# Side-chain edits in an antibody Fv against a bacterial winged helix DNA-binding domain-containing protein

Target: MGLADLGRIDEVIHGRMRLGIMVYLSDADTADFTELKTVLEATQGNLSVHLKKLEEAGFVAIDKSFKDNKPLTRVSITPEGRKAFGAYLDAIGSLIGGKD

Starting Fv: VH: QVQLVQSGAEVKKPGASVKVSCKASGYTFIDHDIHWVRQAPGQGLEWMGYISPHYDITNYHQNFKDRVTMTRDTSISTAYMELSRLRSDDTAVYYCARMSLFDDVLVGLDPWGQGTTVTVSS VL: DIVMSQSPSSLSASVGDRVTITCKSSQSLYYKWAEKELLAWYQQKPGKSPKLLIYWASTRASGVPDRFSGSGSGTDFTLTISSLQPEDFATYYCQQSRRDYTFGQGTKLEIK

Structure prediction before any mutation:
């Protein structure tokens, strides 16, 4: 019953770092790369790898710009990302709540 | 075969700039950071900074941030390090190195380029 | 910067000896997202590029002989060569990747 929902768990979101990114962005909508690095206590390289995976899935958008002549990388959750995160939470809830 | 091949030795005068290239092959260039490390004669390894090629994000050690620029050209899988306002104590071998990953976790610098000798003399 | 301190700065040893090199960091190198210590060891022979020996404090890189082992956690780390061979004459460096990728000052190993 609940175990049939394992296939519904999004593998891109089902990773500790990527889940953390999605949780943060679901509340914040948009964050600077440095902000995410600080909040998650991540290394820059590790954060970049996971952001790339989320971007390739269409769950986040990356905007590269300049502020005060300094590079600025901003990360935003997409509408597709919000939908996928909601589905992820529903799948986890069914898996846990469906077990008797 | 993962390889990093660097440009050849340079002789420069104080005040000049040098730009060292690092051509990557055998892997997906944008998936790995490229670090730059130098070694003065008889001295240890000194980390200078890195570039994350996918998002063009750089991180420079405080000692170099005013003089170093790290760039890349993803169309030819090549990273560059430019050091300006050279001084005699910038004489060193300059290495590029790839940050290796396993299961998306940083491993260590592997492989390294062969090194580029930069000599700064008056 | 996370400061990396190696000890000793140099040592001489004979073929067959067990040698131990230590590395201490000014801050923990533990990375909770991977449950790994972000500490690596490199070997550099004269005139050559450094070569990765150990990563995550205790994992041998591919092709590295069994006589090389790493241990430690948090701030205290050790590289051990269990039976020194003539080709192990080199300088050894630790490096942290937790924040700013600093190296220890190096340990020069000379074979008697």
């Amino acid at each position: 019953m609940g175990l049939a929902d394992l296939g519904r768990i999004d593998e891109v979101i089902h990773g500790r770092m990527r889940l953390g990114i999605m949780v943060y962005l679901s509340d914040a909508d948009t964050a600077d790369f440095t902000e995410l690095k600080t909040v998650l206590e991540a290394t820059q390289g590790n954060l970049s790898v996971h952001l790339k995976k989320l971007e390739e899935a269409g769950f986040v958008a990356i905007d590269k710009s300049f502020k005060d002549n300094k590079p600025l990388t901003r990360v935003s959750i997409t509408p597709e990302g919000r939908k996928a995160f909601g589905a992820y939470l529903d799948a986890i809830g069914s898996l846990i709540g469906g077990k008797d | 075969q993962v390889q990093l091949v660097q440009s050849g030795a340079e002789v420069k005068k104080p005040g000049a700039s040098v730009k060292v290239s690092c051509k990557a092959s055998g892997y997906t260039f944008i998936d790995h950071d490229i670090h730059w490390v130098r070694q003065a004669p008889g001295q240890g390894l000194e980390w200078m900074g890195y570039i994350s090629p996918h998002y063009d994000i750089t991180n420079y050690h405080q000692n170099f941030k005013d003089r170093v620029t790290m760039t890349r050209d993803t169309s030819i899988s090549t990273a560059y390090m430019e050091l300006s306002r050279l001084r005699s104590d910038d004489t060193a071998v300059y290495y590029c190195a790839r940050m290796s990953l396993f299961d998306d976790v940083l491993v260590g610098l592997d492989p390294w380029g062969q090194g580029t000798t930069v000599t700064v003399s008056s | 910067d996370i400061v990396m301190s190696q000890s000793p700065s140099s040592l001489s040893a004979s073929v067959g000896d067990r040698v131990t090199i230590t590395c201490k960091s000014s801050q923990s190198l533990y990375y909770k997202w991977a449950e790994k210590e972000l500490l690596a060891w490199y070997q550099q022979k004269p005139g050559k590029s450094p070569k990765l020996l150990i990563y995550w404090a205790s994992t041998r890189a591919s092709g590295v002989p069994d006589r090389f082992s790493g241990s430690g956690s948090g701030t205290d780390f050790t590289l051990t060569i269990s039976s020194l061979q003539p080709e192990d004459f080199a300088t050894y460096y630790c490096q942290q990747s937790r924040r700013d990728y600093t190296f220890g000052q190096g340990t020069k190993l000379e074979i008697k």

The site on this winged helix protein is mostly helical. In the starting design, VL meets Arg16, Met17 and the stretch from Leu40 to Asn46. VH follows the helix from Gln44 to Glu55 and reaches the strand residues Ile62 and Lys64.

All structures and effects on binding described here are computed, not measured. Binder residues carry the prefix VH or VL, and unprefixed residues belong to the target. Numbering is sequential along each chain. Each step is made on the reference, the best design so far.

## Step 1: VH D56I

VH D56I lowers predicted affinity. The CDR-H2 aspartate only grazes Lys64, and the variant cannot be placed reliably, so the contacts leave the loss unexplained.

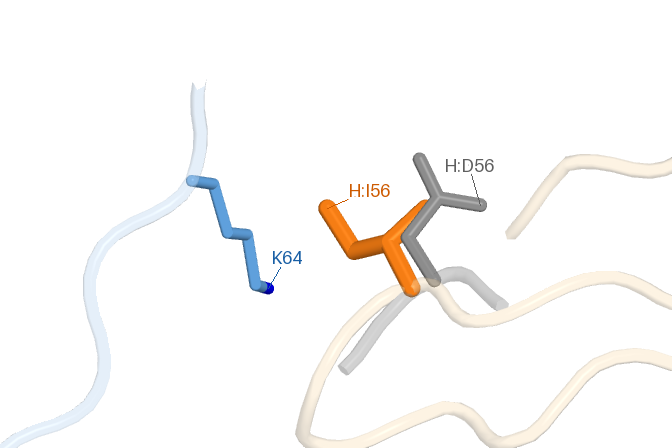
VH D56I near Lys64, with the old side chain gray, the new one orange and target residues blue. Each close-up shows one of several predicted models, with close polar atoms joined by dashes; the discussion ignores those that don't recur across predictions.

## Step 2: VH H54Q, VH D104S and VL R98K

Together, VH H54Q, VH D104S and VL R98K are inferior by the score. In the reference, VH His54 hydrogen-bonds to Glu55, VH Asp104 forms a salt bridge with Lys53, and VL Arg98 bonds to the Glu41 backbone. The variant's binding mode is uncertain, and no single edit can be blamed.

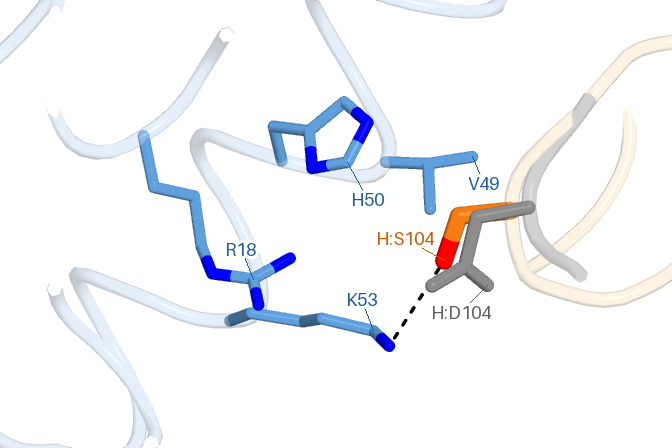
VH D104S with Arg18, Val49, His50 and Lys53.

## Step 3: VL W33I

Predicted affinity is lower with VL W33I. The CDR-L1 tryptophan lies against Arg16, Met17 and Leu40 and hydrogen-bonds to the Leu40 backbone. Isoleucine lacks both the broad ring and its NH donor, a plausible cause, although the variant yields no dependable model.

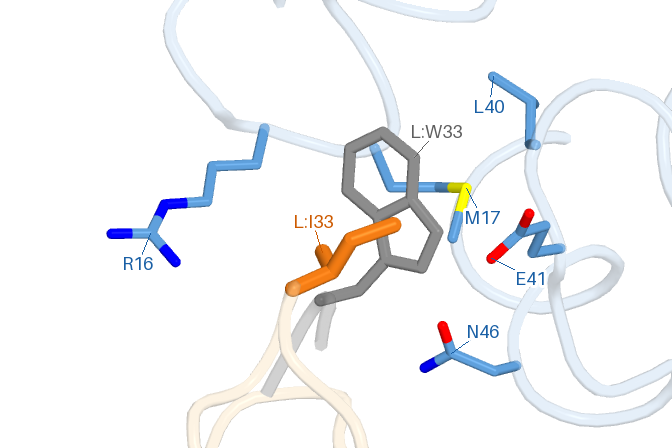
VL W33I with Arg16, Met17 and Leu40.

## Step 4: VL W33G, E35Q and R98H

The combination of VL W33G, E35Q and R98H is inferior by the score. It removes the tryptophan ring, the charge that pairs VL Glu35 with Arg16, and the arginine that reaches Glu41. The new geometry is unresolved, and any of these losses could contribute.

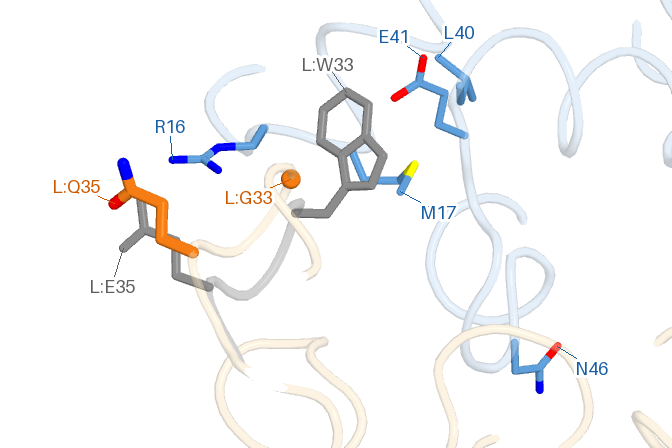
VL W33G and E35Q with Arg16, Met17 and Leu40.

## Step 5: VH S52D, V105Y and L106E

With VH S52D, V105Y and L106E, predicted affinity is far higher, and this variant becomes the reference. VH Asp52 hydrogen-bonds to Ser48, which the serine only brushes. In CDR-H3, VH Tyr105 rests against Asn46 and His50, whereas valine scarcely reaches Asn46. VH Glu106 keeps the leucine's packing against Gly45 but not Thr43.

Elsewhere, VH Leu101 takes over contact with Val49 from VH Asp104, which gains a salt bridge to Arg18. Fuller coverage of the helix may underlie the gain, but the three edits are not separated here.

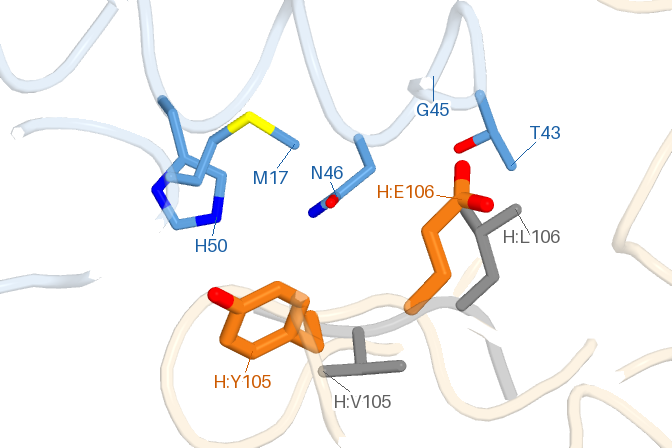
VH L106E and V105Y with Thr43, Gly45, Asn46 and His50.

## Step 6: VH H54E

VH H54E is inferior to the new reference by the score. Both side chains lie against Lys52, and glutamate adds a salt bridge to it. However, the histidine's hydrogen bond to Glu55 gives way to two neighbouring negative charges, whose repulsion probably outweighs the new pairing.

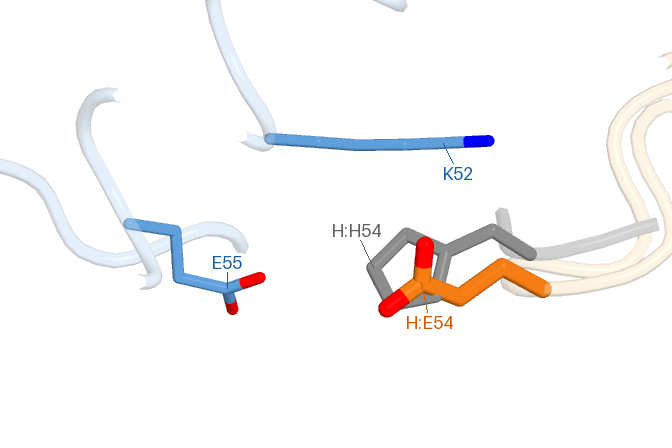
VH H54E with Lys52 and Glu55.

## Step 7: VH Y105D

VH Y105D gives lower predicted affinity. Aspartate offers a hydrogen bond to Asn46 in place of ring packing against Asn46 and His50, and VH Asp104 loses its backbone bonds to both. The ring appears to cover the helix and help position the adjacent backbone.

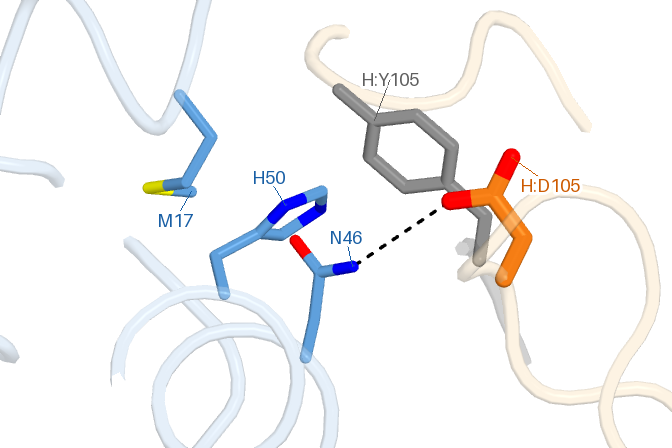
VH Y105D with Met17, Asn46 and His50.

## Step 8: VH D104N

VH D104N leaves predicted affinity essentially unchanged and is not carried forward. The salt bridges to Arg18 and Lys53 disappear, while packing against Lys53 and backbone bonds to Asn46 and His50 persist. The charge thus seems to add little net benefit.

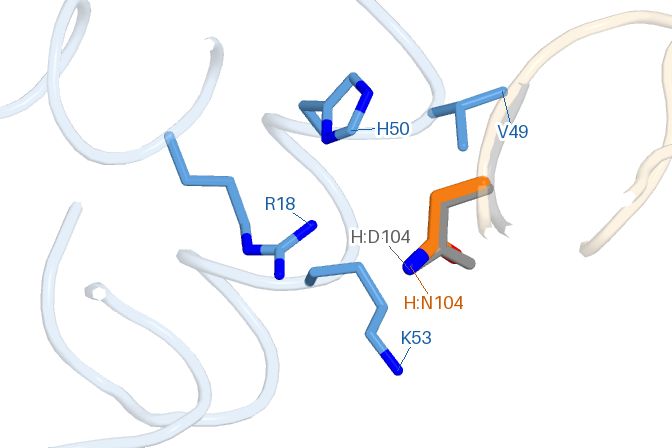
VH D104N with Arg18, Val49, His50 and Lys53.

## Step 9: VH Y50S

VH Y50S is superior by the score and joins the reference. The tyrosine hydrogen-bonds to Gln44 and the Gly45 backbone, whereas serine makes no persistent target contact. Meanwhile, VH Ile57 gains packing against Thr73, and VH Asp104 against Val49. The local contacts do not explain the gain, though removing bulk may let the surrounding loops settle more favorably.

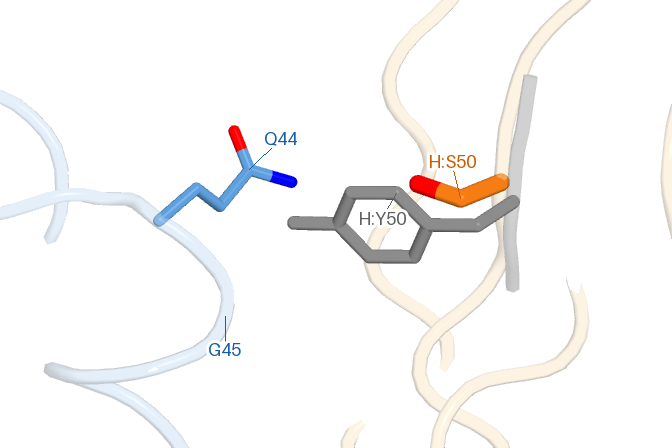
VH Y50S with Gln44 and Gly45.

## Step 10: VH H54E

On the reference that now carries VH Ser50, VH H54E again lowers predicted affinity. Glutamate pairs with Lys52 but sits close to Glu55, the histidine's hydrogen-bond partner. The repeat supports charge repulsion as the explanation.

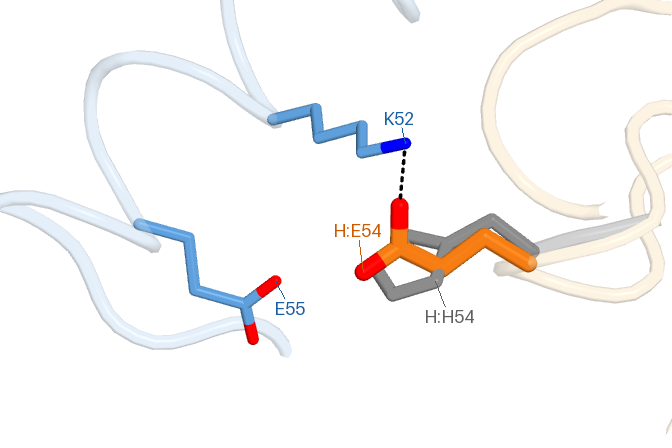
VH H54E beside Lys52 and Glu55.

## Step 11: VH I57Q, VL L38G and VL R98K

The variant with VH I57Q, VL L38G and VL R98K is inferior by the score. VH Gln57 retains contact with Phe33, exchanges packing against Thr73 for a hydrogen bond, and engages Gln44. VL Gly38 gives up a marginal contact with Thr43, and VL Lys98 lacks the arginine's bond to the Glu41 backbone. VH Tyr55 also loses its backbone bond to Lys64. The added polar contacts apparently fail to compensate, but each edit's share is unknown.

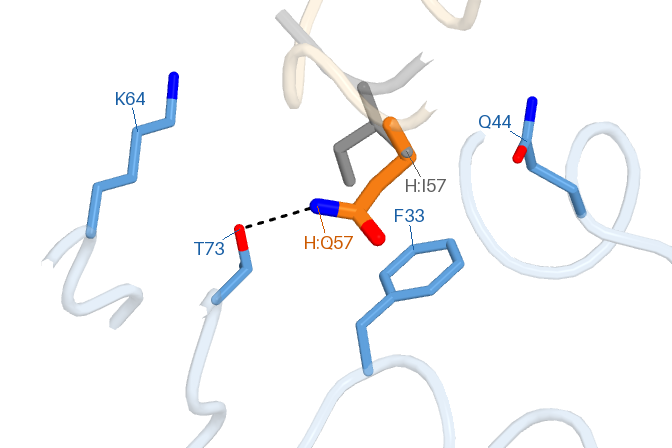
VH I57Q with Phe33, Gln44, Lys64 and Thr73.

## Step 12: VL Y31R

Predicted affinity is far lower with VL Y31R. The tyrosine fits against Ala42, Thr43 and Asn46, hydrogen-bonding to Asn46 and the Thr43 backbone. No reliable placement emerges for the variant. A flexible, charged arginine probably cannot reproduce the ring's fit to this uncharged patch.

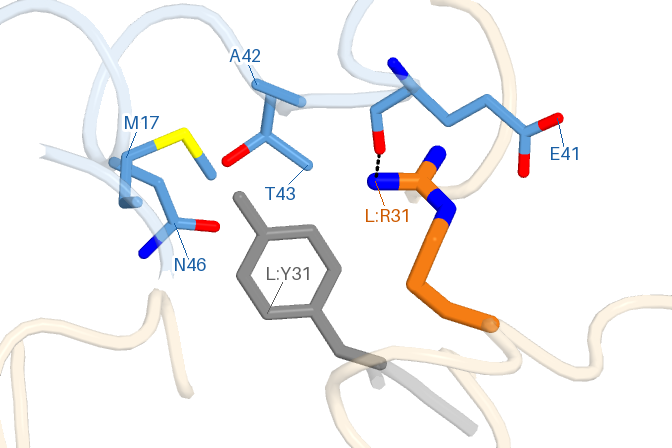
VL Y31R with Ala42, Thr43 and Asn46.

## Step 13: VH Y55E

By the score, VH Y55E is inferior. Contact with Ile62 and the backbone bond to Lys64 survive, but the tyrosine's packing and hydrogen bonds with Lys52 and Glu55 do not. As at VH position 54, a carboxylate beside Glu55 is likely to be repelled.

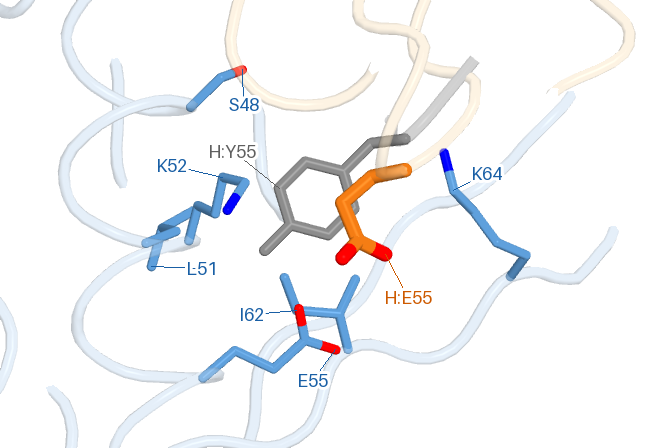
VH Y55E with Lys52, Glu55, Ile62 and Lys64.

## Step 14: VL W33L

VL W33L results in lower predicted affinity. Leucine still meets Arg16 and Met17 and reaches Ala42, but loses the packing and hydrogen bond at Leu40. VL Lys32 and VL Arg98 both release Glu41. Taken with the isoleucine variant, this suggests that hydrophobicity alone cannot replace the indole.

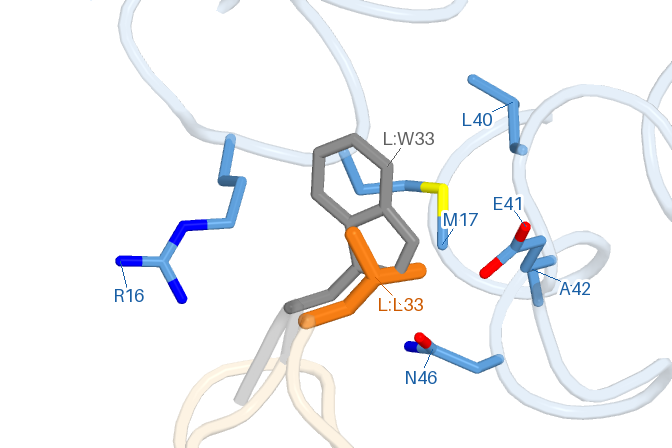
VL W33L with Arg16, Met17, Leu40, Glu41 and Ala42.

## Step 15: VH L101D

VH L101D is inferior by the score. Leucine sits against Val49, which aspartate hardly reaches. A charged group is presumably a poor partner for this nonpolar side chain.

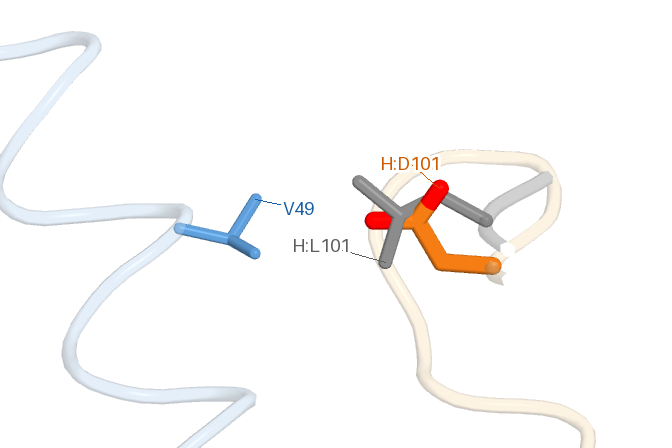
VH L101D with Val49.

## Step 16: VL S97G

Predicted affinity is higher with VL S97G, and the edit is carried forward. In CDR-L3, serine and glycine alike only skim Thr43. Elsewhere, VH Asp31 is no longer close to the like-charged Glu56, and VH Asp104 loses its salt bridge to Arg18. These contacts offer no clear explanation, although glycine might ease the loop's conformation.

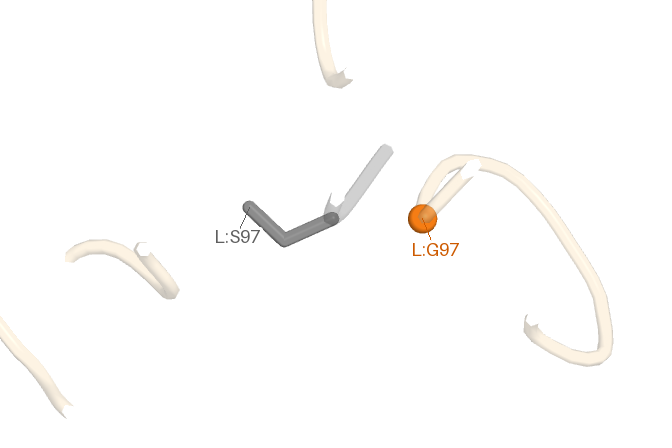
VL S97G, with no target residue near enough to be drawn.

## Step 17: VH L101N, VH Y105G and VL Y31F

Combining VH L101N, VH Y105G and VL Y31F gives a design far inferior by the score. VH Asn101 contacts Val49, which the leucine only grazes in this reference, while VH Gly105 surrenders the packing against Asn46. VL Phe31 preserves the ring contacts but, lacking a hydroxyl, loses the hydrogen bonds to Thr43 and Asn46. VH Asp104 also loses its Val49 contact and its salt bridge to Lys53. Poorer coverage of Asn46 is a plausible cause, though no edit is isolated.

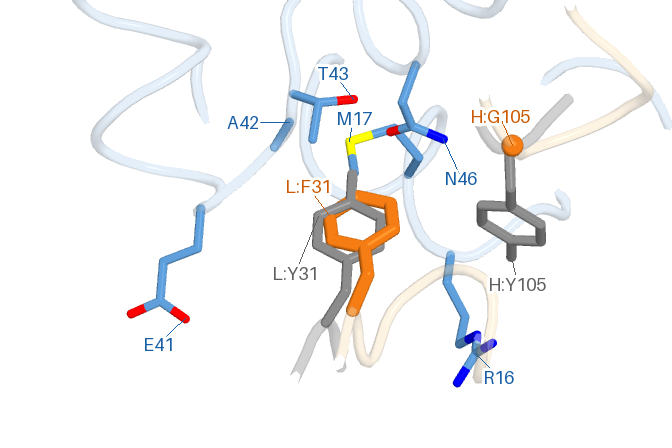
VL Y31F and VH Y105G with Ala42, Thr43 and Asn46.

## The final design and what the target wants

The best design is the reference set in step 16. It carries VH Y50S, S52D, V105Y and L106E with VL S97G, and its predicted affinity is far higher than that of the start.

Final Fv: VH: QVQLVQSGAEVKKPGASVKVSCKASGYTFIDHDIHWVRQAPGQGLEWMGSIDPHYDITNYHQNFKDRVTMTRDTSISTAYMELSRLRSDDTAVYYCARMSLFDDYEVGLDPWGQGTTVTVSS VL: DIVMSQSPSSLSASVGDRVTITCKSSQSLYYKWAEKELLAWYQQKPGKSPKLLIYWASTRASGVPDRFSGSGSGTDFTLTISSLQPEDFATYYCQQGRRDYTFGQGTKLEIK

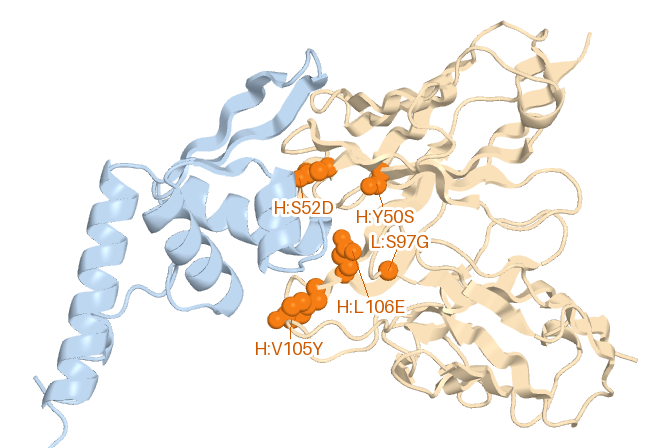
The whole final complex, with the target pale blue, the binder pale orange and side chains that differ from the start as orange spheres.

The predictions favor an interface carried by aromatic residues that also bear a polar group. VL Trp33 covers Arg16, Met17 and Leu40, VL Tyr31 and VH Tyr105 converge on Asn46, and VH Tyr55 spans the helix at Glu55 and the strand at Ile62. Every single replacement tried at these positions lowers predicted affinity, with a large drop for arginine at VL 31.

Around these rings, the predictions favor histidine over glutamate at VH 54, leucine over aspartate at VH 101, and small residues at VH 50 and VL 97. VH Asp52 near Ser48 and VH Glu106 near Gly45 are supported only as a set with VH Tyr105. VH 104 accepts aspartate or asparagine, both of which keep its backbone bonding.

The changes to avoid are acids beside Glu55 or Val49 and aliphatic or charged substitutes for the key rings. An added salt bridge or hydrogen bond does not by itself raise predicted affinity, particularly when it costs packing or brings like charges together.